# Design review: a nanobody against a Streptomyces toxin glutamine deamidase domain

The target was a toxin glutamine deamidase domain-containing protein from an unclassified Streptomyces, possibly a single domain of it.

Target sequence: MAGRNPNSVSGADRPLTRAEVSAITGLPWRKVGGLNVIVNNPLQWGPGARGIVGAWPSKGVGHYFNVANIDGKVVFLDFQSGKANPAATRYRHYYLIRTN

Starting nanobody: QVQLQESGGGLVQAGGSLRLSCAASERLSSIFQVGWFRQGPGKEREFAAAIIWRNGRTYYADSVKGRFTISRDNDKNTVYLQMNSLKPDDTAVYYCAALKDLPPSGLFKAGRYNYWGQGTQVTVSS

Folding the sequences together gives this model.
Amino acid sequence: MAGRNPNSVSGADRPLTRAEVSAITGLPWRKVGGLNVIVNNPLQWGPGARGIVGAWPSKGVGHYFNVANIDGKVVFLDFQSGKANPAATRYRHYYLIRTN
Amino acid sequence: QVQLQESGGGLVQAGGSLRLSCAASERLSSIFQVGWFRQGPGKEREFAAAIIWRNGRTYYADSVKGRFTISRDNDKNTVYLQMNSLKPDDTAVYYCAALKDLPPSGLFKAGRYNYWGQGTQVTVSS
């Protein structure tokens, strides 16, 4: 996978890197202390807020979730399957961007 | 739900210009990005341009880069596509679409977009 021109578009299905997500959104990832922060921050943002969570285990492959505050409830969304449960996996490192 | 309505299509000679508009029924602040797609006769719907609502950052398909400009007006809740140096191959129905979240892959694919307008016809004669 060659580097991307930030003003170019490809139809490739490969996952975005953390750097590509920052380049597309224009926002830096914020490293956060744990799952409680990725729940509490969207609550504080208020209903209608959305963001991206990046979560990595100590070893192995990381994962991205969308996060949303829907009517005062925080929902994690896997883009393919709809709903996600980040507590089911022992992630060690969490990163957060608010997208709206 | 966001309802989208395109306007500004029409017939134009090659080398000419058109400006398309996409008006949204409600505020786009909860939307990650708005894009323009097009579908030529007998072809698949393809990406043309997109704008990220929060920061105004733009993206273009290679086939339109340098000729098309996407922009927005936050107060009017409207997205525009300025199309210059039009060619017969630009003939298509142009659709406005909105995407709620950045997907982890398949960026700018039509199947990722949540809301769609009805389309506006652009015809470029030689």

The site on the target combined a helix (Val21, Ile24, Thr25), strands (Arg50, Ile52, Tyr64, Asn66) and loops (Asp13 to Leu16, Phe79, Thr99, Asn100). The starting nanobody met the helix mainly with CDR1 and CDR2, while CDR3 reached across the strands and loops. Numbering is sequential along each chain and follows no antibody scheme.

All structures and binding outcomes here were computed, not measured.

## CDR2 and CDR3 at the helix and strands

The first candidate combined I52Y and D101T. The binder's Ile52 had rested on target Ile24, while Asp101 lay against target Asn66 and formed a salt bridge with Arg50. It ranked lower than the starting design and could not be placed reliably. Losing the charge pair or crowding the helix could each have been responsible.

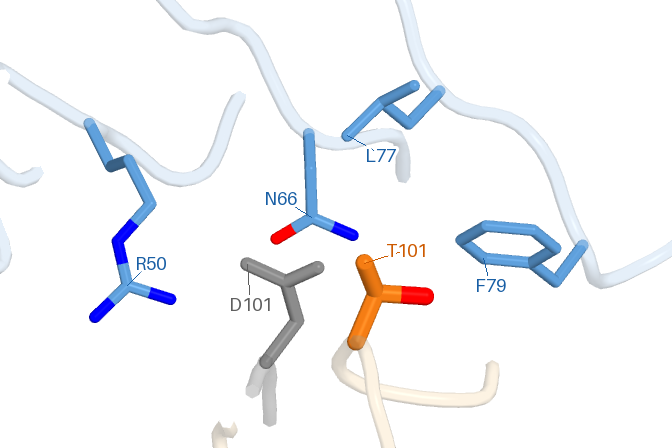
D101T near target Arg50 and Asn66, with the old side chain gray, the new one orange and target residues blue. The close-ups each come from a single predicted structure, whose polar contacts are dashed; only those that persist from model to model count as bonds in the text.

K100L replaced a lysine that sat close to the target's Arg50, another positive charge. This candidate ranked higher and became the best design so far. Leu100 packed against Arg50, and binder Asn55 gained a hydrogen bond to the target's Ile24 backbone. Leucine probably relieved the repulsion while offering a nonpolar surface to the arginine's carbon chain.

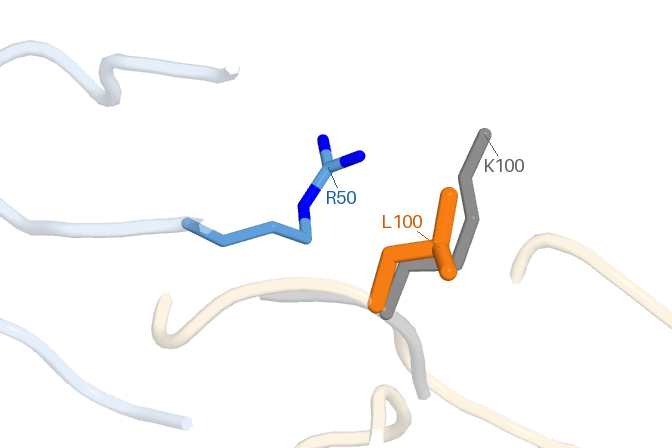
K100L beside target Arg50.

## The middle of CDR3

P103F and P104V came next, on the K100L background. Both prolines had touched target Phe79, and Pro104 also met Tyr64 and shared a backbone hydrogen bond with Leu16. The result was expected to be a much weaker binder, with no dependable bound structure. Prolines restrict the backbone, so removing both may have cost the loop its shape.

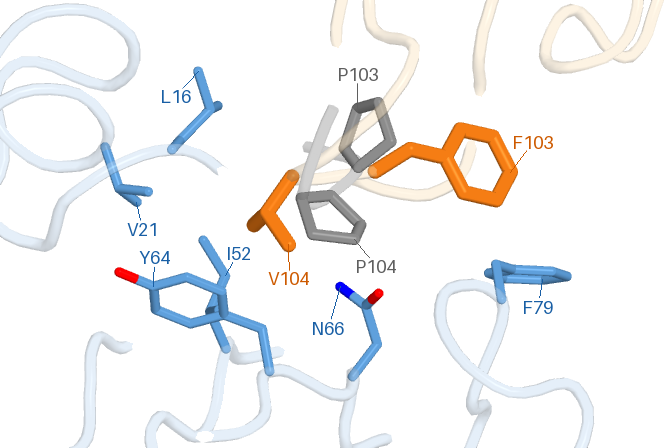
P103F and P104V near target Leu16, Tyr64 and Phe79.

Another candidate paired L100I with L102N. Leu100 had covered target Arg50, and Leu102 had nestled among target Leu16, Val21, Ile24 and Ile52. It ranked far below the best design so far, and its placement was uncertain. A polar amide probably suited that hydrophobic patch poorly, though isoleucine's different branching may also have mattered.

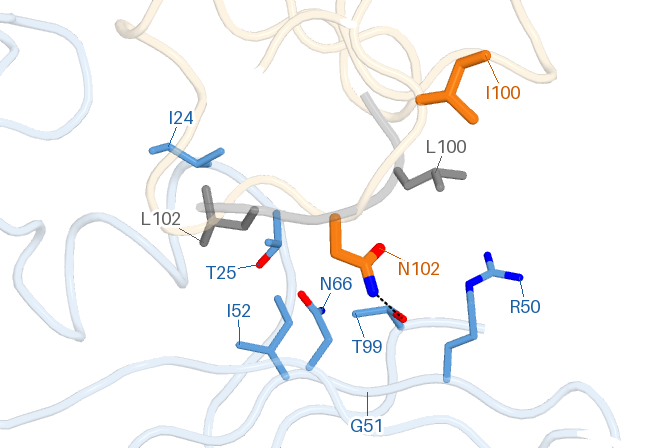
L100I and L102N near target Ile24, Arg50 and Ile52.

L102Q changed the same leucine, while S105I removed a serine hydrogen-bonded to the target's Asp13 backbone. Predicted binding was much weaker, and no reliable complex emerged. Burying an amide was again a plausible cost, but it could not be separated from losing the serine.

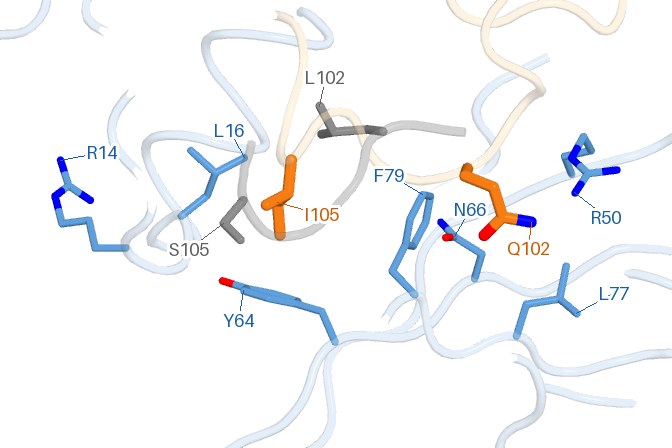
L102Q and S105I laid onto the earlier design's pose, near target Arg14, Leu16 and Asn66.

L102T, a further mutation at the hydrophobic patch, came with G106I, at a glycine that had only grazed target Ala12. The pair ranked far lower, with its binding mode unresolved. Threonine may have been too polar, or isoleucine may have hindered a turn that glycine allowed.

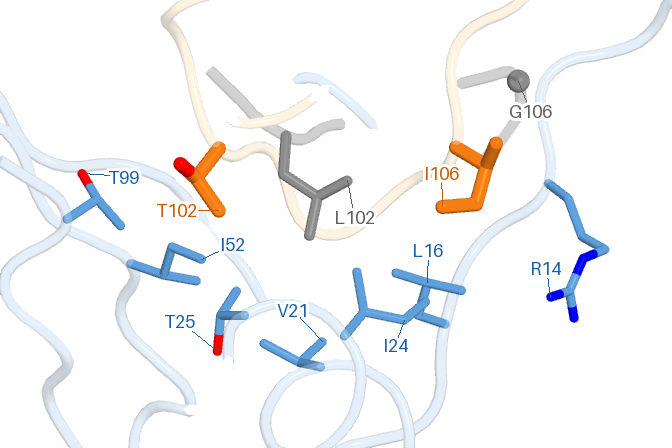
L102T and G106I near target Leu16, Val21 and Ile24.

L102P and S105F again replaced the leucine in the patch and the serine at target Asp13. The ranking hardly moved, and the candidate was not kept. Pro102 contacted target Ile52 and Thr99, while Phe105 brushed Pro15. The binder's Ile52 moved from target Ile24 to Thr25, and its Phe32 reached target Thr99. Proline may have preserved enough nonpolar contact, or the two mutations may have offset each other.

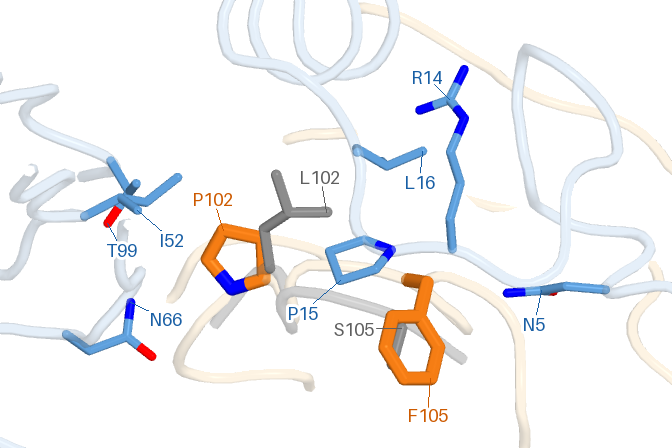
L102P and S105F near target Pro15, Ile52 and Thr99.

## Polar contacts around the rim

R54Y and K109Y were tried together. Arg54 had hydrogen-bonded to the target's Thr25 backbone and leaned on Leu27, while Lys109 formed a salt bridge with target Asp13. The candidate ranked far lower and had no trustworthy pose. Rigid rings may have fitted badly where flexible, charged chains had been.

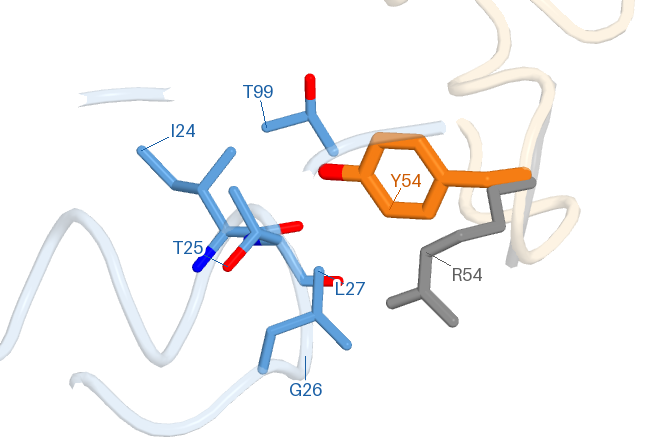
R54Y laid onto the earlier design's pose, near target Thr25 and Leu27.

S30N altered a serine in faint contact with target Arg50 and Asn100, and N55L removed an amide hydrogen-bonded to the target backbone at Ile24 and Thr25. A much weaker binder was predicted, without a settled position. Leucine's side chain cannot make those bonds, which made N55L the likelier cause, although it was not isolated.

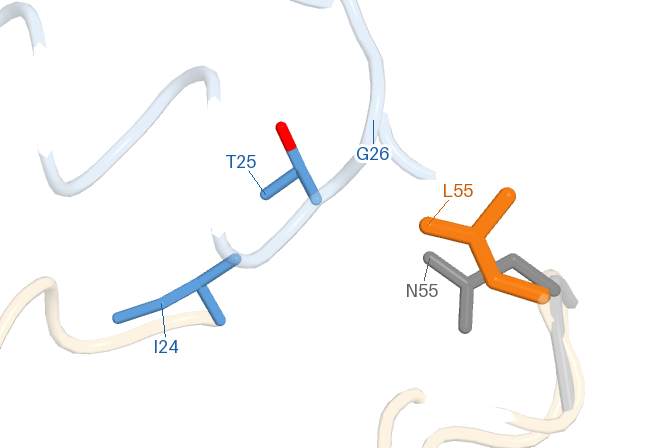
N55L laid onto the earlier design's pose, near target Ile24, Thr25 and Gly26.

K109E reversed the charge paired with target Asp13, and R112I shortened a side chain lying against target Phe79. This candidate ranked far lower, leaving no contacts that could be read with confidence. Repulsion between glutamate and aspartate was a reasonable explanation, as was losing the arginine's contact.

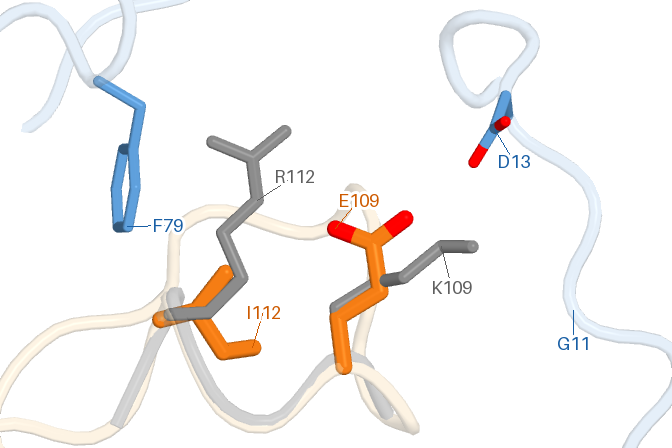
K109E and R112I laid onto the earlier design's pose, near target Asp13 and Phe79.

## The target's terminal loops and helix

S29Q changed a serine at the fringe of target Asn100, and L107F enlarged a leucine resting on target Ile24. The candidate ranked about level with the best design so far and was set aside. Gln29 stayed peripheral, while Phe107 reached target Leu16 as well as Ile24, without evident benefit.

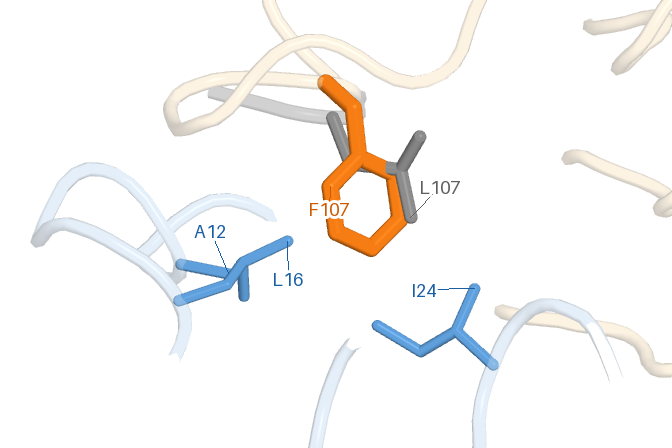
L107F near target Leu16 and Ile24.

R54K replaced the arginine at target Thr25 and Leu27, and S105F the serine at target Asp13. Expected to be a much stronger binder, this candidate became the best design so far. Phe105 lay along target Asp13, Arg14 and Pro15, and Lys54 hydrogen-bonded to the target's Asn100 backbone despite the like charge of Arg98 nearby. Binder Ser30 also bonded to Asn100, while binder Phe32 shifted to target Thr99 and binder Ile52 to target Thr25.

The ring probably buried more loop surface than serine could. Similar shifts had accompanied S105F alongside L102P, with no gain then, so neither mutation could take sole credit.

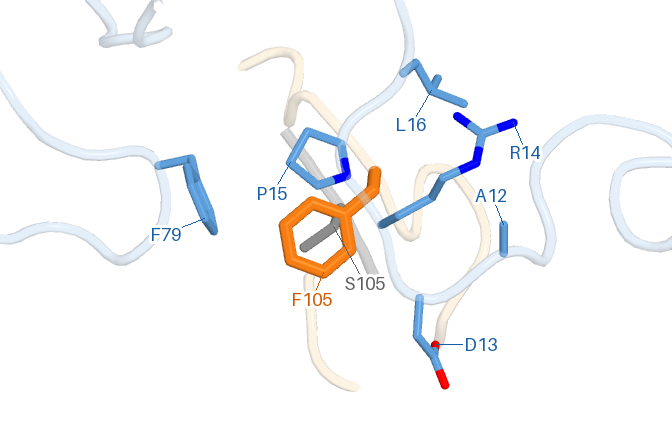
S105F beside target Asp13, Arg14 and Pro15.

On that design, F105Y added a hydroxyl to the ring along the target loop, and L107F again enlarged the leucine at target Ile24. Predicted binding was essentially unchanged, and neither was kept. Tyr105 held the same contacts, and Phe107 added target Leu16 and Thr25. Both positions appeared to have room for more bulk without rewarding it.

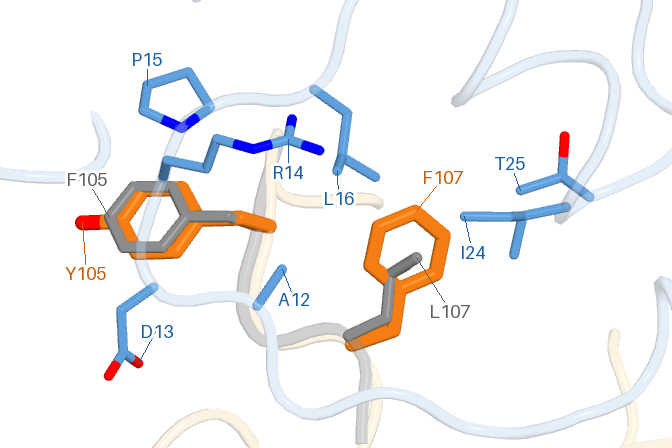
F105Y and L107F near target Pro15, Leu16 and Ile24.

Y59M replaced a tyrosine that lay on target Ile24 and hydrogen-bonded to its backbone, and P103N a proline that now only skimmed target Phe79. The pair ranked higher and was carried forward. Met59 kept the packing on Ile24, and Asn103 settled against Phe79. Binder Phe32 gained target Thr25 and Leu27, and Pro104 gained target Val21, although Ser30 lost its hydrogen bond. More flexible residues may have let the loops seat more closely, but their separate contributions were unknown.

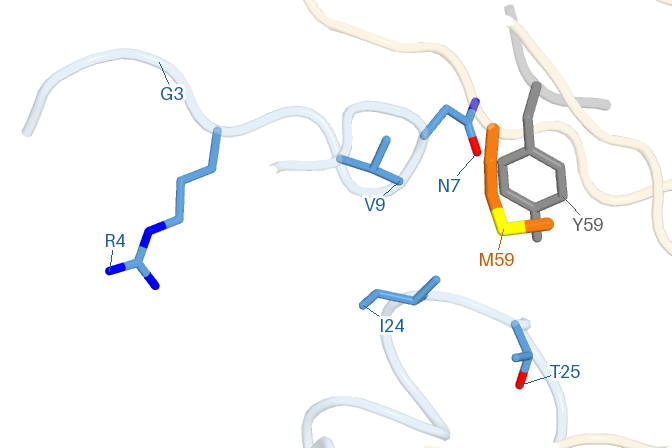
Y59M near target Val9, Ile24 and Thr25.

## CDR1 and CDR3 across the site

S29F and S30A changed two serines that lightly touched target Asn100, with Ser30 also near target Arg50. The candidate ranked lower. Both new residues remained marginal, and the salt bridge from binder Lys109 to target Asp13 disappeared. The local contacts did not explain the decline.

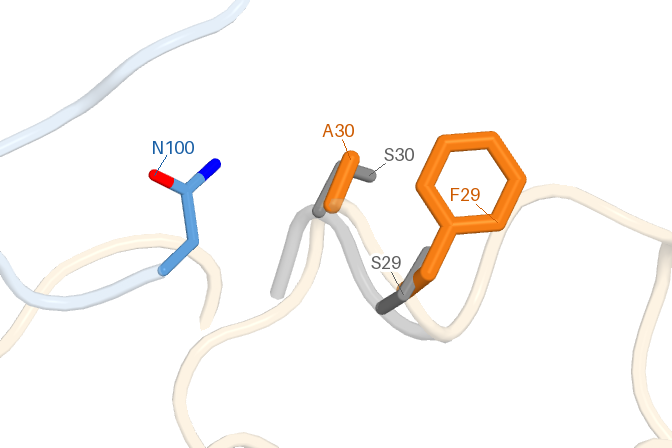
S29F and S30A near target Asn100.

F108V shrank a side chain with only a glancing contact to target Ile24. It made no real difference to the ranking and was not retained. Val108 and binder Met59 both reached target Val9. The Lys109 salt bridge was lost here too, suggesting that it was dispensable or that the new packing compensated.

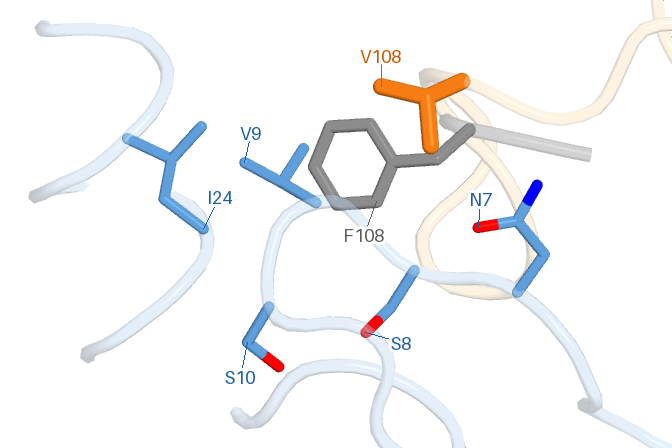
F108V near target Val9 and Ile24.

S30N revisited the serine near target Arg50 and Asn100, while L102W enlarged the leucine now held by target Val21, Ile52 and Thr99. The candidate was expected to be a weaker binder. Asn30 met target Gly48, and Trp102 spread to target Leu16, Thr25, Tyr64 and Phe79, but the nanobody shifted. CDR2 formed new hydrogen bonds, while Pro104 lost its backbone bond to target Leu16 and Met59 left target Ile24. Tryptophan was probably too large to fit without displacing its neighbours.

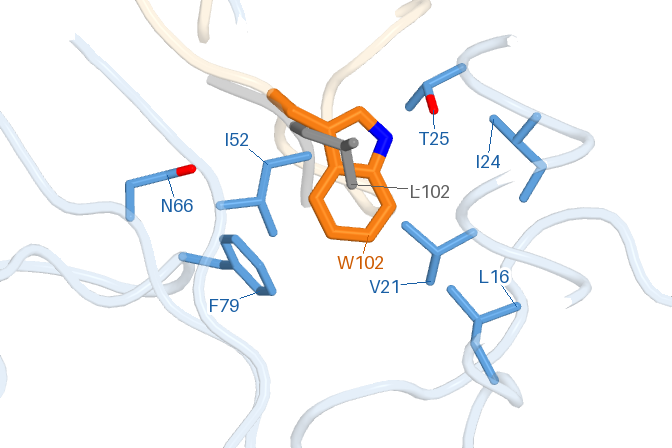
L102W among target Leu16, Val21, Ile52 and Phe79.

## The whole interface

The best design overall carried R54K, Y59M, K100L, P103N and S105F. It ranked far higher than the start, and its interface was predicted with confidence.

Final sequence: QVQLQESGGGLVQAGGSLRLSCAASERLSSIFQVGWFRQGPGKEREFAAAIIWKNGRTMYADSVKGRFTISRDNDKNTVYLQMNSLKPDDTAVYYCAALLDLNPFGLFKAGRYNYWGQGTQVTVSS

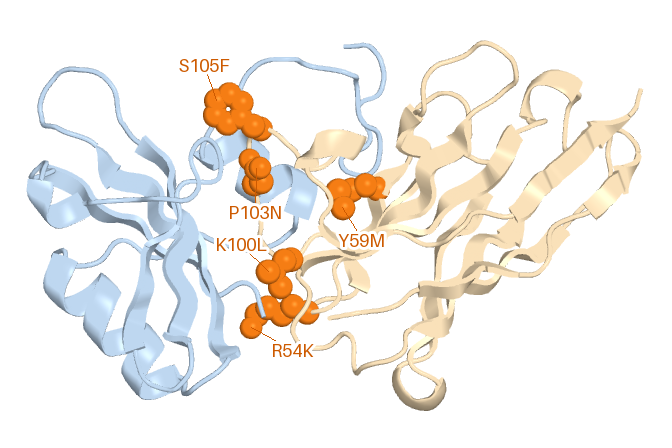
The final complex, with the target pale blue, the binder pale orange and side chains that differ from the start as orange spheres.

The predictions favored a binder anchored by CDR3. At target Arg50, they preferred leucine to a positive charge at binder position 100, the only gain traced to a single mutation, with Asp101 supplying the salt bridge. A moderately sized nonpolar residue at 102 and proline at 104 covered the hydrophobic patch, and either phenylalanine or tyrosine at 105 suited the target loop around Pro15. Position 103 accepted asparagine, at least alongside Met59.

Around the target's helix and C-terminus, the favored design used Phe32, Ile52 and Met59 for nonpolar packing, and Lys54, Asn55 and Arg57 for hydrogen bonds to the target backbone.

The warnings all came from paired mutations and were correspondingly less certain. The predictions argued against polar or very bulky residues at 102, replacing both prolines at once, removing the polar groups of Asp101 or Asn55, and placing an acid opposite target Asp13. Extra contact alone, as at position 107, did not improve predicted binding.